# Fitting a helical minibinder to ribosomal protein uS17

A surface crowded with lysine and arginine poses a chemical problem: its charges are comfortable in water, and a binder must compensate for any water it displaces. This site on bacterial small ribosomal subunit protein uS17 mixed such residues with aromatic and aliphatic side chains, spread over strands and loops.

Target sequence: MSERGFNRTIKGVVVSNKMDKTIVIRAERLVKHPVFHKYTRKHVKYMVHDEKNECKVGDTVIVMESRPLSRLKRWRMLRIVAKAE

Starting minibinder, 92 residues: DRLRRLRNFVNDIIDFFEDMDTDNPELIRLRRRILRLLRRIRRYLERLMERGGASEREMRIIRRYMEELDELMEQFNEAQAREEREEEEANQ

This is the structural model for those sequences.
């Protein structure tokens, strides 16, 4: 079972961890202009469920799309891939 | 203590939406509605905290507010997911 065929993942940087079991990440999306075929970068923030409260501001994380398991969060922690200094 | 935790939760969500940046008209409209509801919830919670607590009736009112918020958040999440799918299709 692959992530492409089940649930999407994204990578982002933690920008807030002040809520209990919740972080906010900033992720980058590439958006292609349909006429000129140029890519632009766009930043999006997501609320992510962090059950273990393990993330710190500045961590680079991978998060997984989840069904509406919590009232405000479409995403949940998968793993930290780089810790902040 | 329950009211304070809930007010802090509401404040954190307000911060998220106030600091959000988007040019998608549907998300802009939903953000506005969500912030309006959140600010009303915060004012209500703060009044209850000044009085030292909430009755059972007041707790039912809070629960109804939170249900309204859940509905708007579902609409926001669906609109955001739709935008993401459209962007991904355009990238292919």
């Amino acid at each position: 079972m692959s992530e492409r065929g089940f649930n999407r993942t994204i990578k982002g940087v933690v920008v807030s961890n002040k809520m209990d079991k919740t972080i906010v990440i900033r992720a980058e999306r590439l958006v292609k202009h349909p006429v000129f075929h140029k890519y632009t970068r766009k930043h999006v923030k997501y609320m992510v469920h962090d059950e273990k409260n393990e993330c710190k501001v500045g961590d680079t994380v991978i998060v997984m799309e989840s069904r509406p398991l919590s009232r405000l969060k479409r995403w949940r922690m998968l793993r930290i891939v780089a810790k902040a200094e | 203590d329950r009211l304070r935790r809930l007010r802090n939760f509401v404040n954190d969500i307000i911060d998220f939406f106030e600091d959000m940046d988007t040019d998608n008209p549907e998300l802009i409209r939903l953000r506005r509605r969500i912030l309006r509801l959140l600010r009303r919830i915060r004012r209500y919670l703060e009044r209850l905290m000044e009085r030292g607590g909430a009755s059972e009736r007041e707790m039912r009112i809070i629960r109804r507010y939170m249900e309204e918020l859940d509905e708007l958040m579902e609409q926001f999440n669906e609109a955001q997911a739709r935008e993401e799918r459209e962007e991904e299709e355009a990238n292919q």

Each candidate carried a single replacement in the parent, the best design up to that point. All structures and outcomes came from computational prediction, and none was confirmed by experiment.

## The Arg71 loop and the flanks of the site

Changing aspartate 70 to glutamate, in the binder's third helix, improved predicted binding. Both acids lay against target Arg71 and formed a salt bridge with it, while binder Ile13 lost contact with target Leu72. Glutamate's extra methylene may have allowed a more comfortable geometry for the same charge pair. This candidate became the parent.

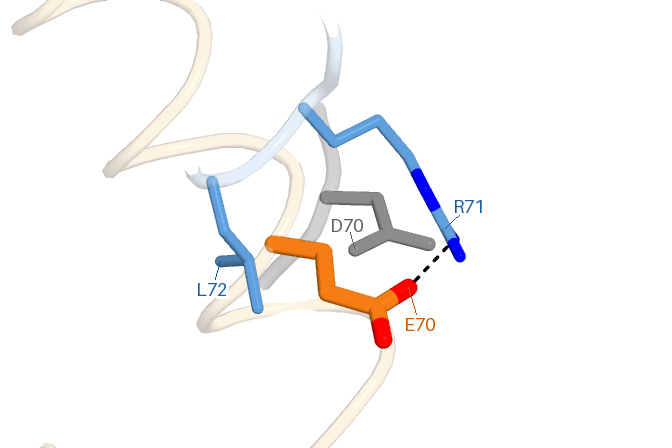
Aspartate 70 to glutamate beside target Arg71 and Leu72, with the old side chain gray, the new one orange and target residues blue. Throughout, dashed lines are the polar contacts of just the one model drawn; the text follows the consensus of the predictions, so the two can differ.

Methionine 20 to glutamine, in a binder loop, left predicted binding unchanged. Methionine had no consistent partner, whereas glutamine hydrogen-bonded to the backbone of target Lys45. That bond may only have replaced one with water, and the parent was kept.

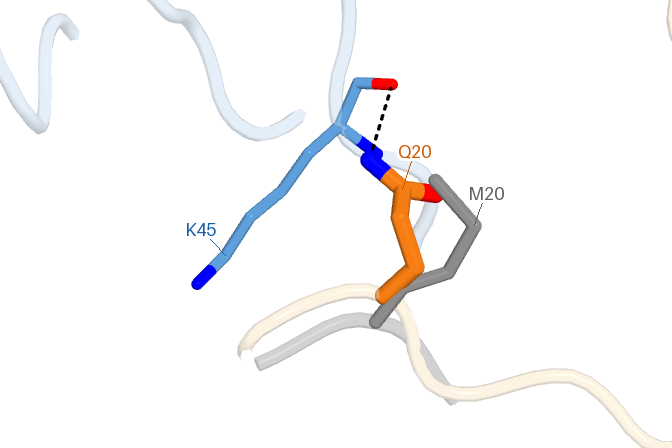
Methionine 20 to glutamine near target Lys45.

The modelled interaction got weaker with asparagine 77 to glycine, in helix 3. Asparagine had hydrogen-bonded to the backbone of target Arg71 and Leu72 and rested against Arg74. Glycine offered only a backbone hydrogen bond to that Arg74, and binder Asn91 stopped packing against target Tyr39. The missing amide and glycine's flexibility could both have contributed, and asparagine stayed.

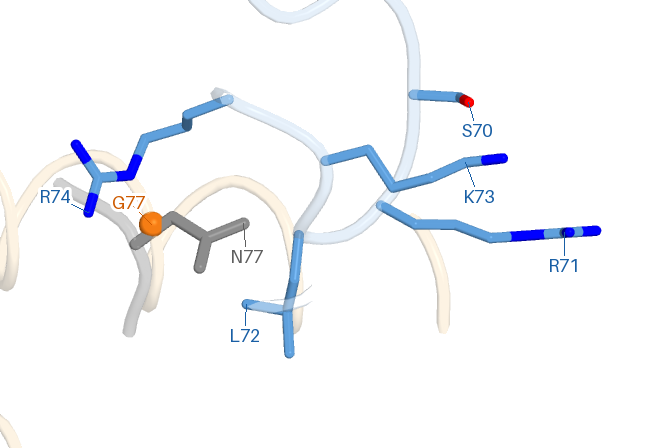
Asparagine 77 to glycine beside target residues Ser70 through Arg74.

Phenylalanine 9 to tryptophan, in helix 1, made no appreciable difference to predicted binding. The larger ring settled against target Leu72, which phenylalanine had only grazed. Binder Ile13 also reached target Met19, and binder Glu74 paired with target Arg71. These additions brought no evident benefit, so phenylalanine remained.

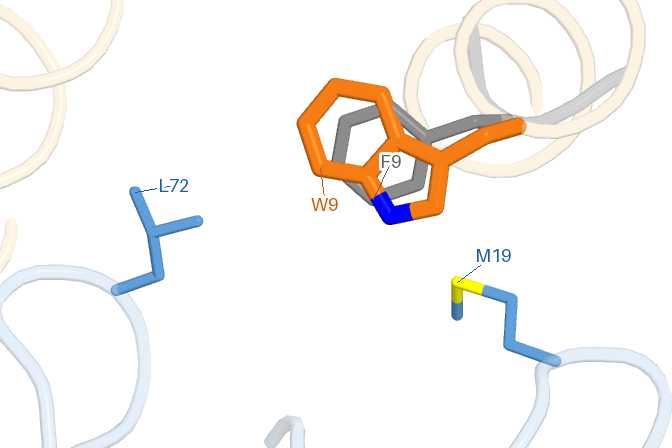
Phenylalanine 9 to tryptophan with target Met19 and Leu72.

With glutamate 88 to aspartate, late in helix 3, the modelled interaction held steady. The shorter acid preserved the salt bridges to target Arg8 and Arg29, suggesting that these flexible partners could accommodate either length. The replacement was not carried forward.

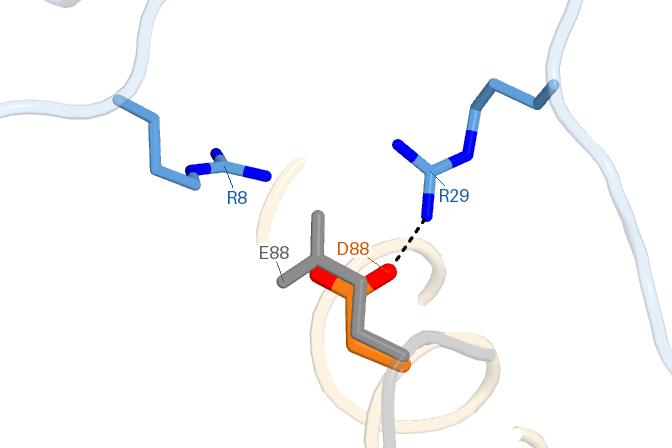
Glutamate 88 to aspartate with target Arg8 and Arg29.

## The face of helix 1

Phenylalanine 16 to methionine sharply reduced predicted binding and was discarded. The ring had nestled among target Val24, Lys45, Tyr46 and Met47. The candidate could not be placed reliably on the target, so its contacts were unknown. A flexible thioether probably could not substitute for a broad, rigid ring on this patch of strands, although both are hydrophobic.

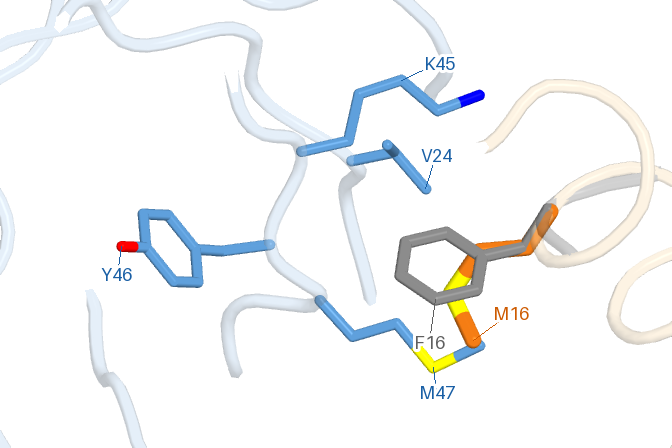
Phenylalanine 16 to methionine, laid onto the parent's pose, with target Val24, Lys45, Tyr46 and Met47.

Aspartate 12 to glycine, a helical turn away, made the modelled interaction stronger. Aspartate had leaned on target Lys18 and Met19 and formed a salt bridge with the lysine; glycine scarcely reached either. Binder Ile13 also lost target Met47, and binder Glu84 lost its bridge to target Arg8. These losses did not explain the gain, though removing the side chain might have relieved crowding. The new parent carried Gly12 and Glu70.

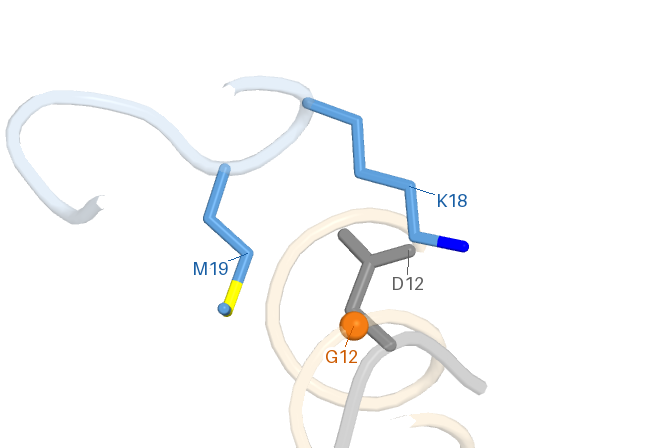
Aspartate 12 to glycine beside target Lys18 and Met19.

## Along helix 3

Predicted binding was unchanged by asparagine 91 to leucine, near the binder's C terminus. Asparagine had hydrogen-bonded to the backbone of target Leu30 and Lys32 and engaged Tyr39. Leucine instead made nonpolar contact with those residues and target Val31. Packing apparently compensated for the lost hydrogen bonds, and the parent stood.

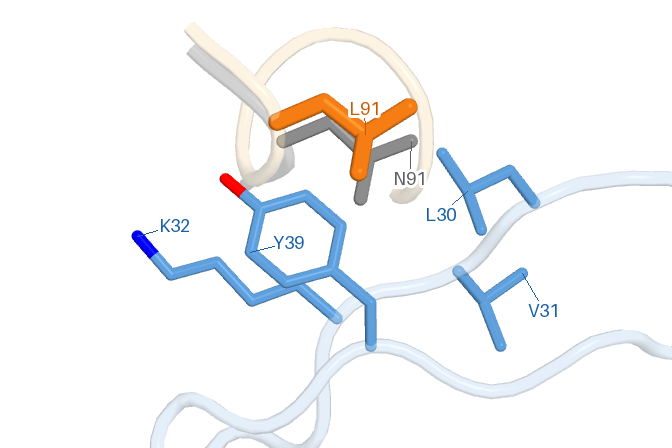
Asparagine 91 to leucine among target Leu30, Val31, Lys32 and Tyr39.

Glutamate 67 to arginine had little effect on the modelled interaction and was set aside. The acid had only brushed target Arg71, and arginine found no lasting partner. This position probably lay too far out for its charge to matter.

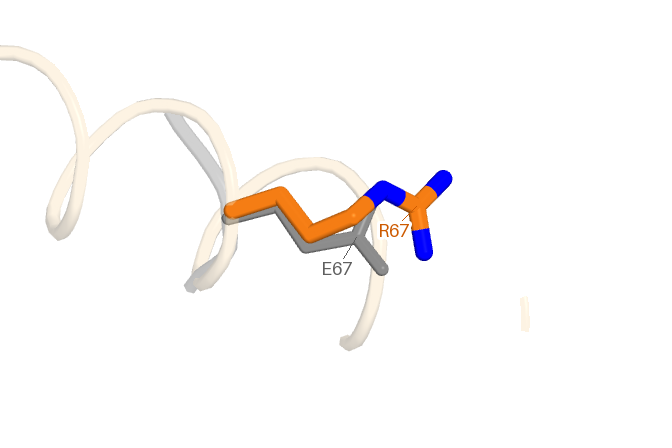
Glutamate 67 to arginine, with no target residue close enough to draw.

Changing asparagine 77 to phenylalanine reduced predicted binding. In this parent, asparagine rested on target Arg74; the ring merely skimmed it, along with target Met47 and Leu72. Binder Gln80 lost its hold on target Tyr46 and Arg74, and binder Glu84 traded its bridge to Arg74 for one to target Arg29. New backbone hydrogen bonds from binder Phe16 and Asp19 to target Lys45 evidently did not compensate. Together with the glycine result, this suggested a need for a modest, polar side chain, and asparagine was retained.

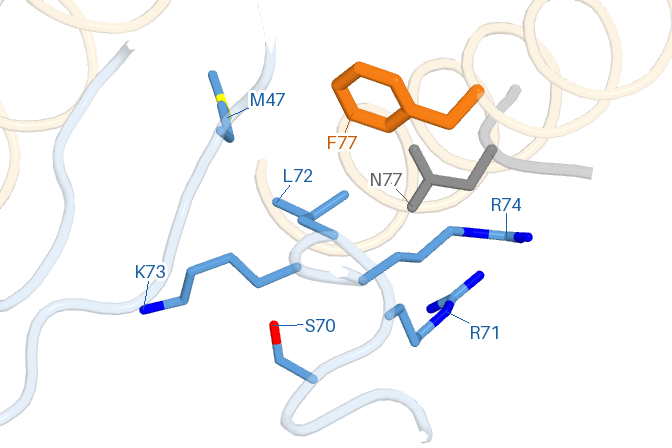
Asparagine 77 to phenylalanine with target Met47 and Ser70 through Arg74.

The binder replacement glutamate 74 to arginine left predicted binding where it was. A salt bridge to target Arg71 disappeared with nothing steady in its place, perhaps tolerably because binder Glu70 already paired with that arginine. The parent was kept.

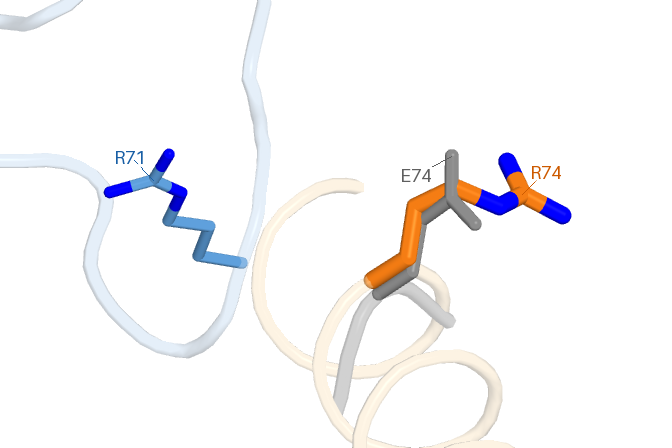
Binder glutamate 74 to arginine near target Arg71.

Alanine 81 to arginine neither strengthened nor weakened the modelled interaction and was not adopted. Alanine had made only glancing contact with target Arg74. The new arginine formed a salt bridge with target Glu65 but brought positive charge close to Arg74, so attraction and repulsion may have cancelled.

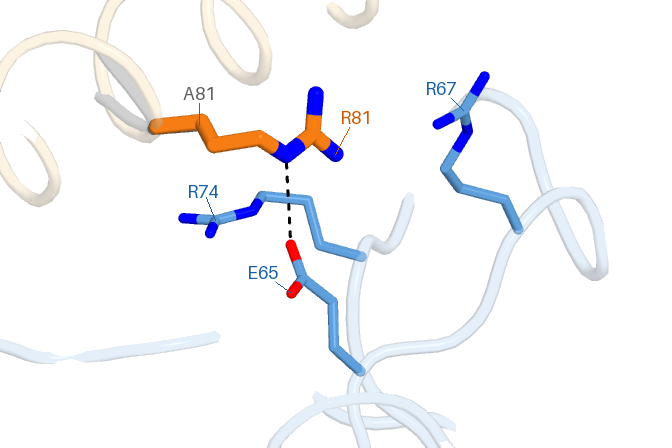
Alanine 81 to arginine with target Glu65, Arg67 and Arg74.

With binder glutamate 74 to glutamine, predicted binding stayed level and the parent remained. The neutral amide gave up the bridge to target Arg71 and made no regular contact. As with arginine here, the bridge appeared dispensable.

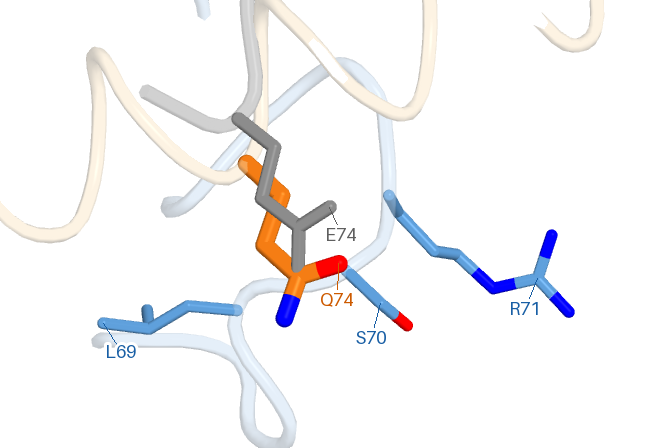
Binder glutamate 74 to glutamine near target Leu69, Ser70 and Arg71.

Glutamate 83 to tyrosine produced no clear shift in predicted binding and was dropped. A salt bridge to target Lys42 gave way to a faint touch, and binder Glu87 slipped off target Val31. Because Glu87 also paired with Lys42, the acid at 83 may have been redundant.

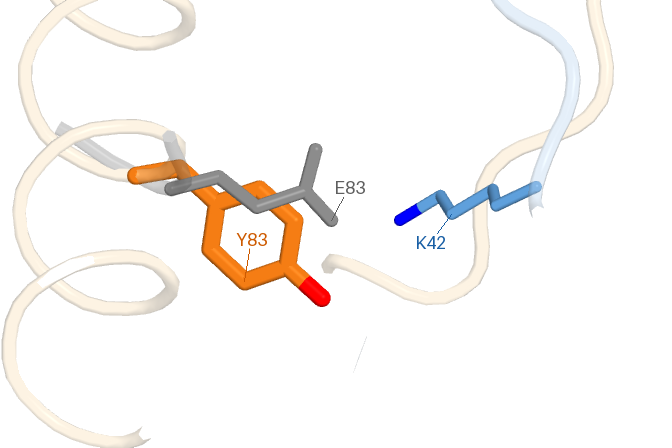
Glutamate 83 to tyrosine beside target Lys42.

The modelled interaction was about as strong after alanine 81 to glycine. Both residues hardly met target Arg74, so the methyl group seemed to contribute little to the interface. Alanine stayed.

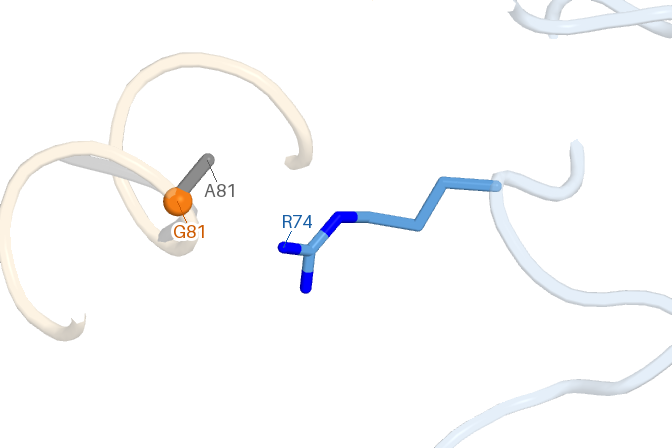
Alanine 81 to glycine near target Arg74.

## Polar partners of the target's lysines and arginines

Aspartate 15 to glutamine, in helix 1, left predicted binding essentially unchanged. Aspartate had lain against target Lys18 in a salt bridge, whereas glutamine had no persistent contact. The pairing may have earned little more than it cost in lost hydration. The parent was retained.

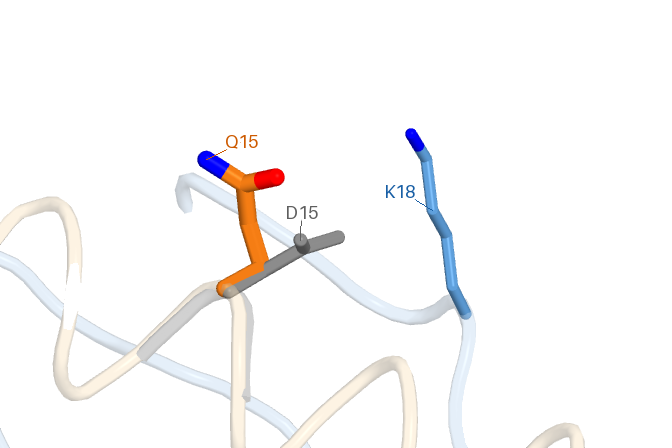
Aspartate 15 to glutamine beside target Lys18.

Glutamine 80 to glutamate, in helix 3, matched the parent in predicted binding and was not taken forward. Packing against target Tyr46 persisted, while a hydrogen bond to target Arg74 became a salt bridge. The shape shared by these side chains plausibly mattered more than their charge.

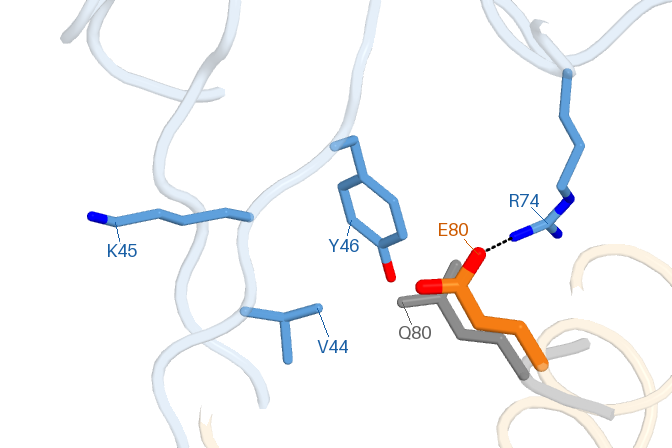
Glutamine 80 to glutamate with target Val44, Lys45, Tyr46 and Arg74.

Glutamate 87 to arginine, farther along helix 3, weakened the modelled interaction. Glutamate had bridged target Arg29 and Lys42 while resting on Val31. Arginine lost these contacts and placed positive charge near Arg29. Binder Glu83 also lost its bridge to Lys42, although binder Glu84 regained target Arg8. Exchanging attraction for repulsion was the likely cause, and glutamate was kept.

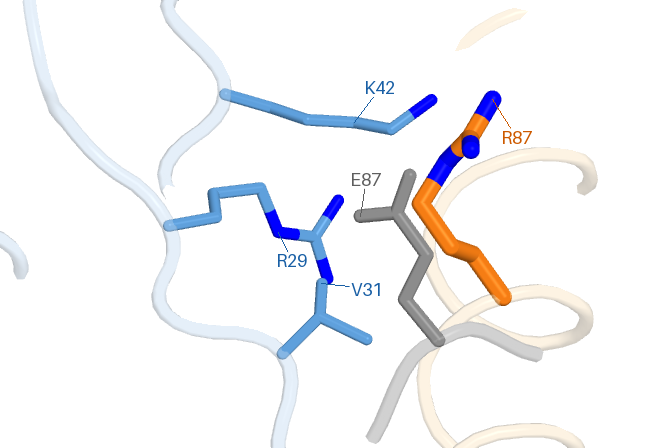
Glutamate 87 to arginine among target Arg29, Val31 and Lys42.

## The whole interface

The best design combined aspartate 70 to glutamate with aspartate 12 to glycine. Its predicted binding was greatly improved over the start, and its interface was modelled with confidence.

Final sequence: DRLRRLRNFVNGIIDFFEDMDTDNPELIRLRRRILRLLRRIRRYLERLMERGGASEREMRIIRRYMEELEELMEQFNEAQAREEREEEEANQ

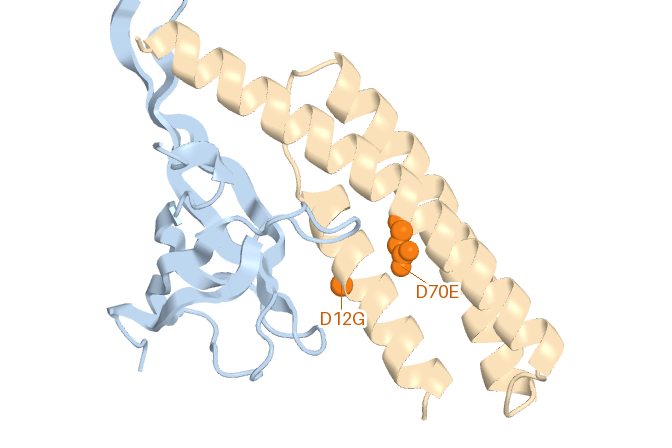
The final complex, with the target pale blue, the binder pale orange and side chains that differ from the start as orange spheres.

The predictions favored an aromatic anchor supported by well-placed polar side chains. On helix 1, that meant Phe16 against target Val24 and Lys45 through Met47, with glycine preferred to aspartate at position 12. On helix 3, it meant the longer acid at 70 facing target Arg71, a compact amide at 77 beside target Arg74, and an acid at 87 between target Arg29 and Lys42. Binder Asp19, Met73 and Glu84 also made contacts, but their importance went untested.

Binder positions 9, 15, 20, 67, 74, 80, 81, 83, 88 and 91 tolerated the replacements tried singly, and an added contact or salt bridge was no guarantee of improvement. The predictions argued against exchanging the ring at 16 for a flexible chain, putting glycine or a bulky ring at 77, and placing positive charge at 87.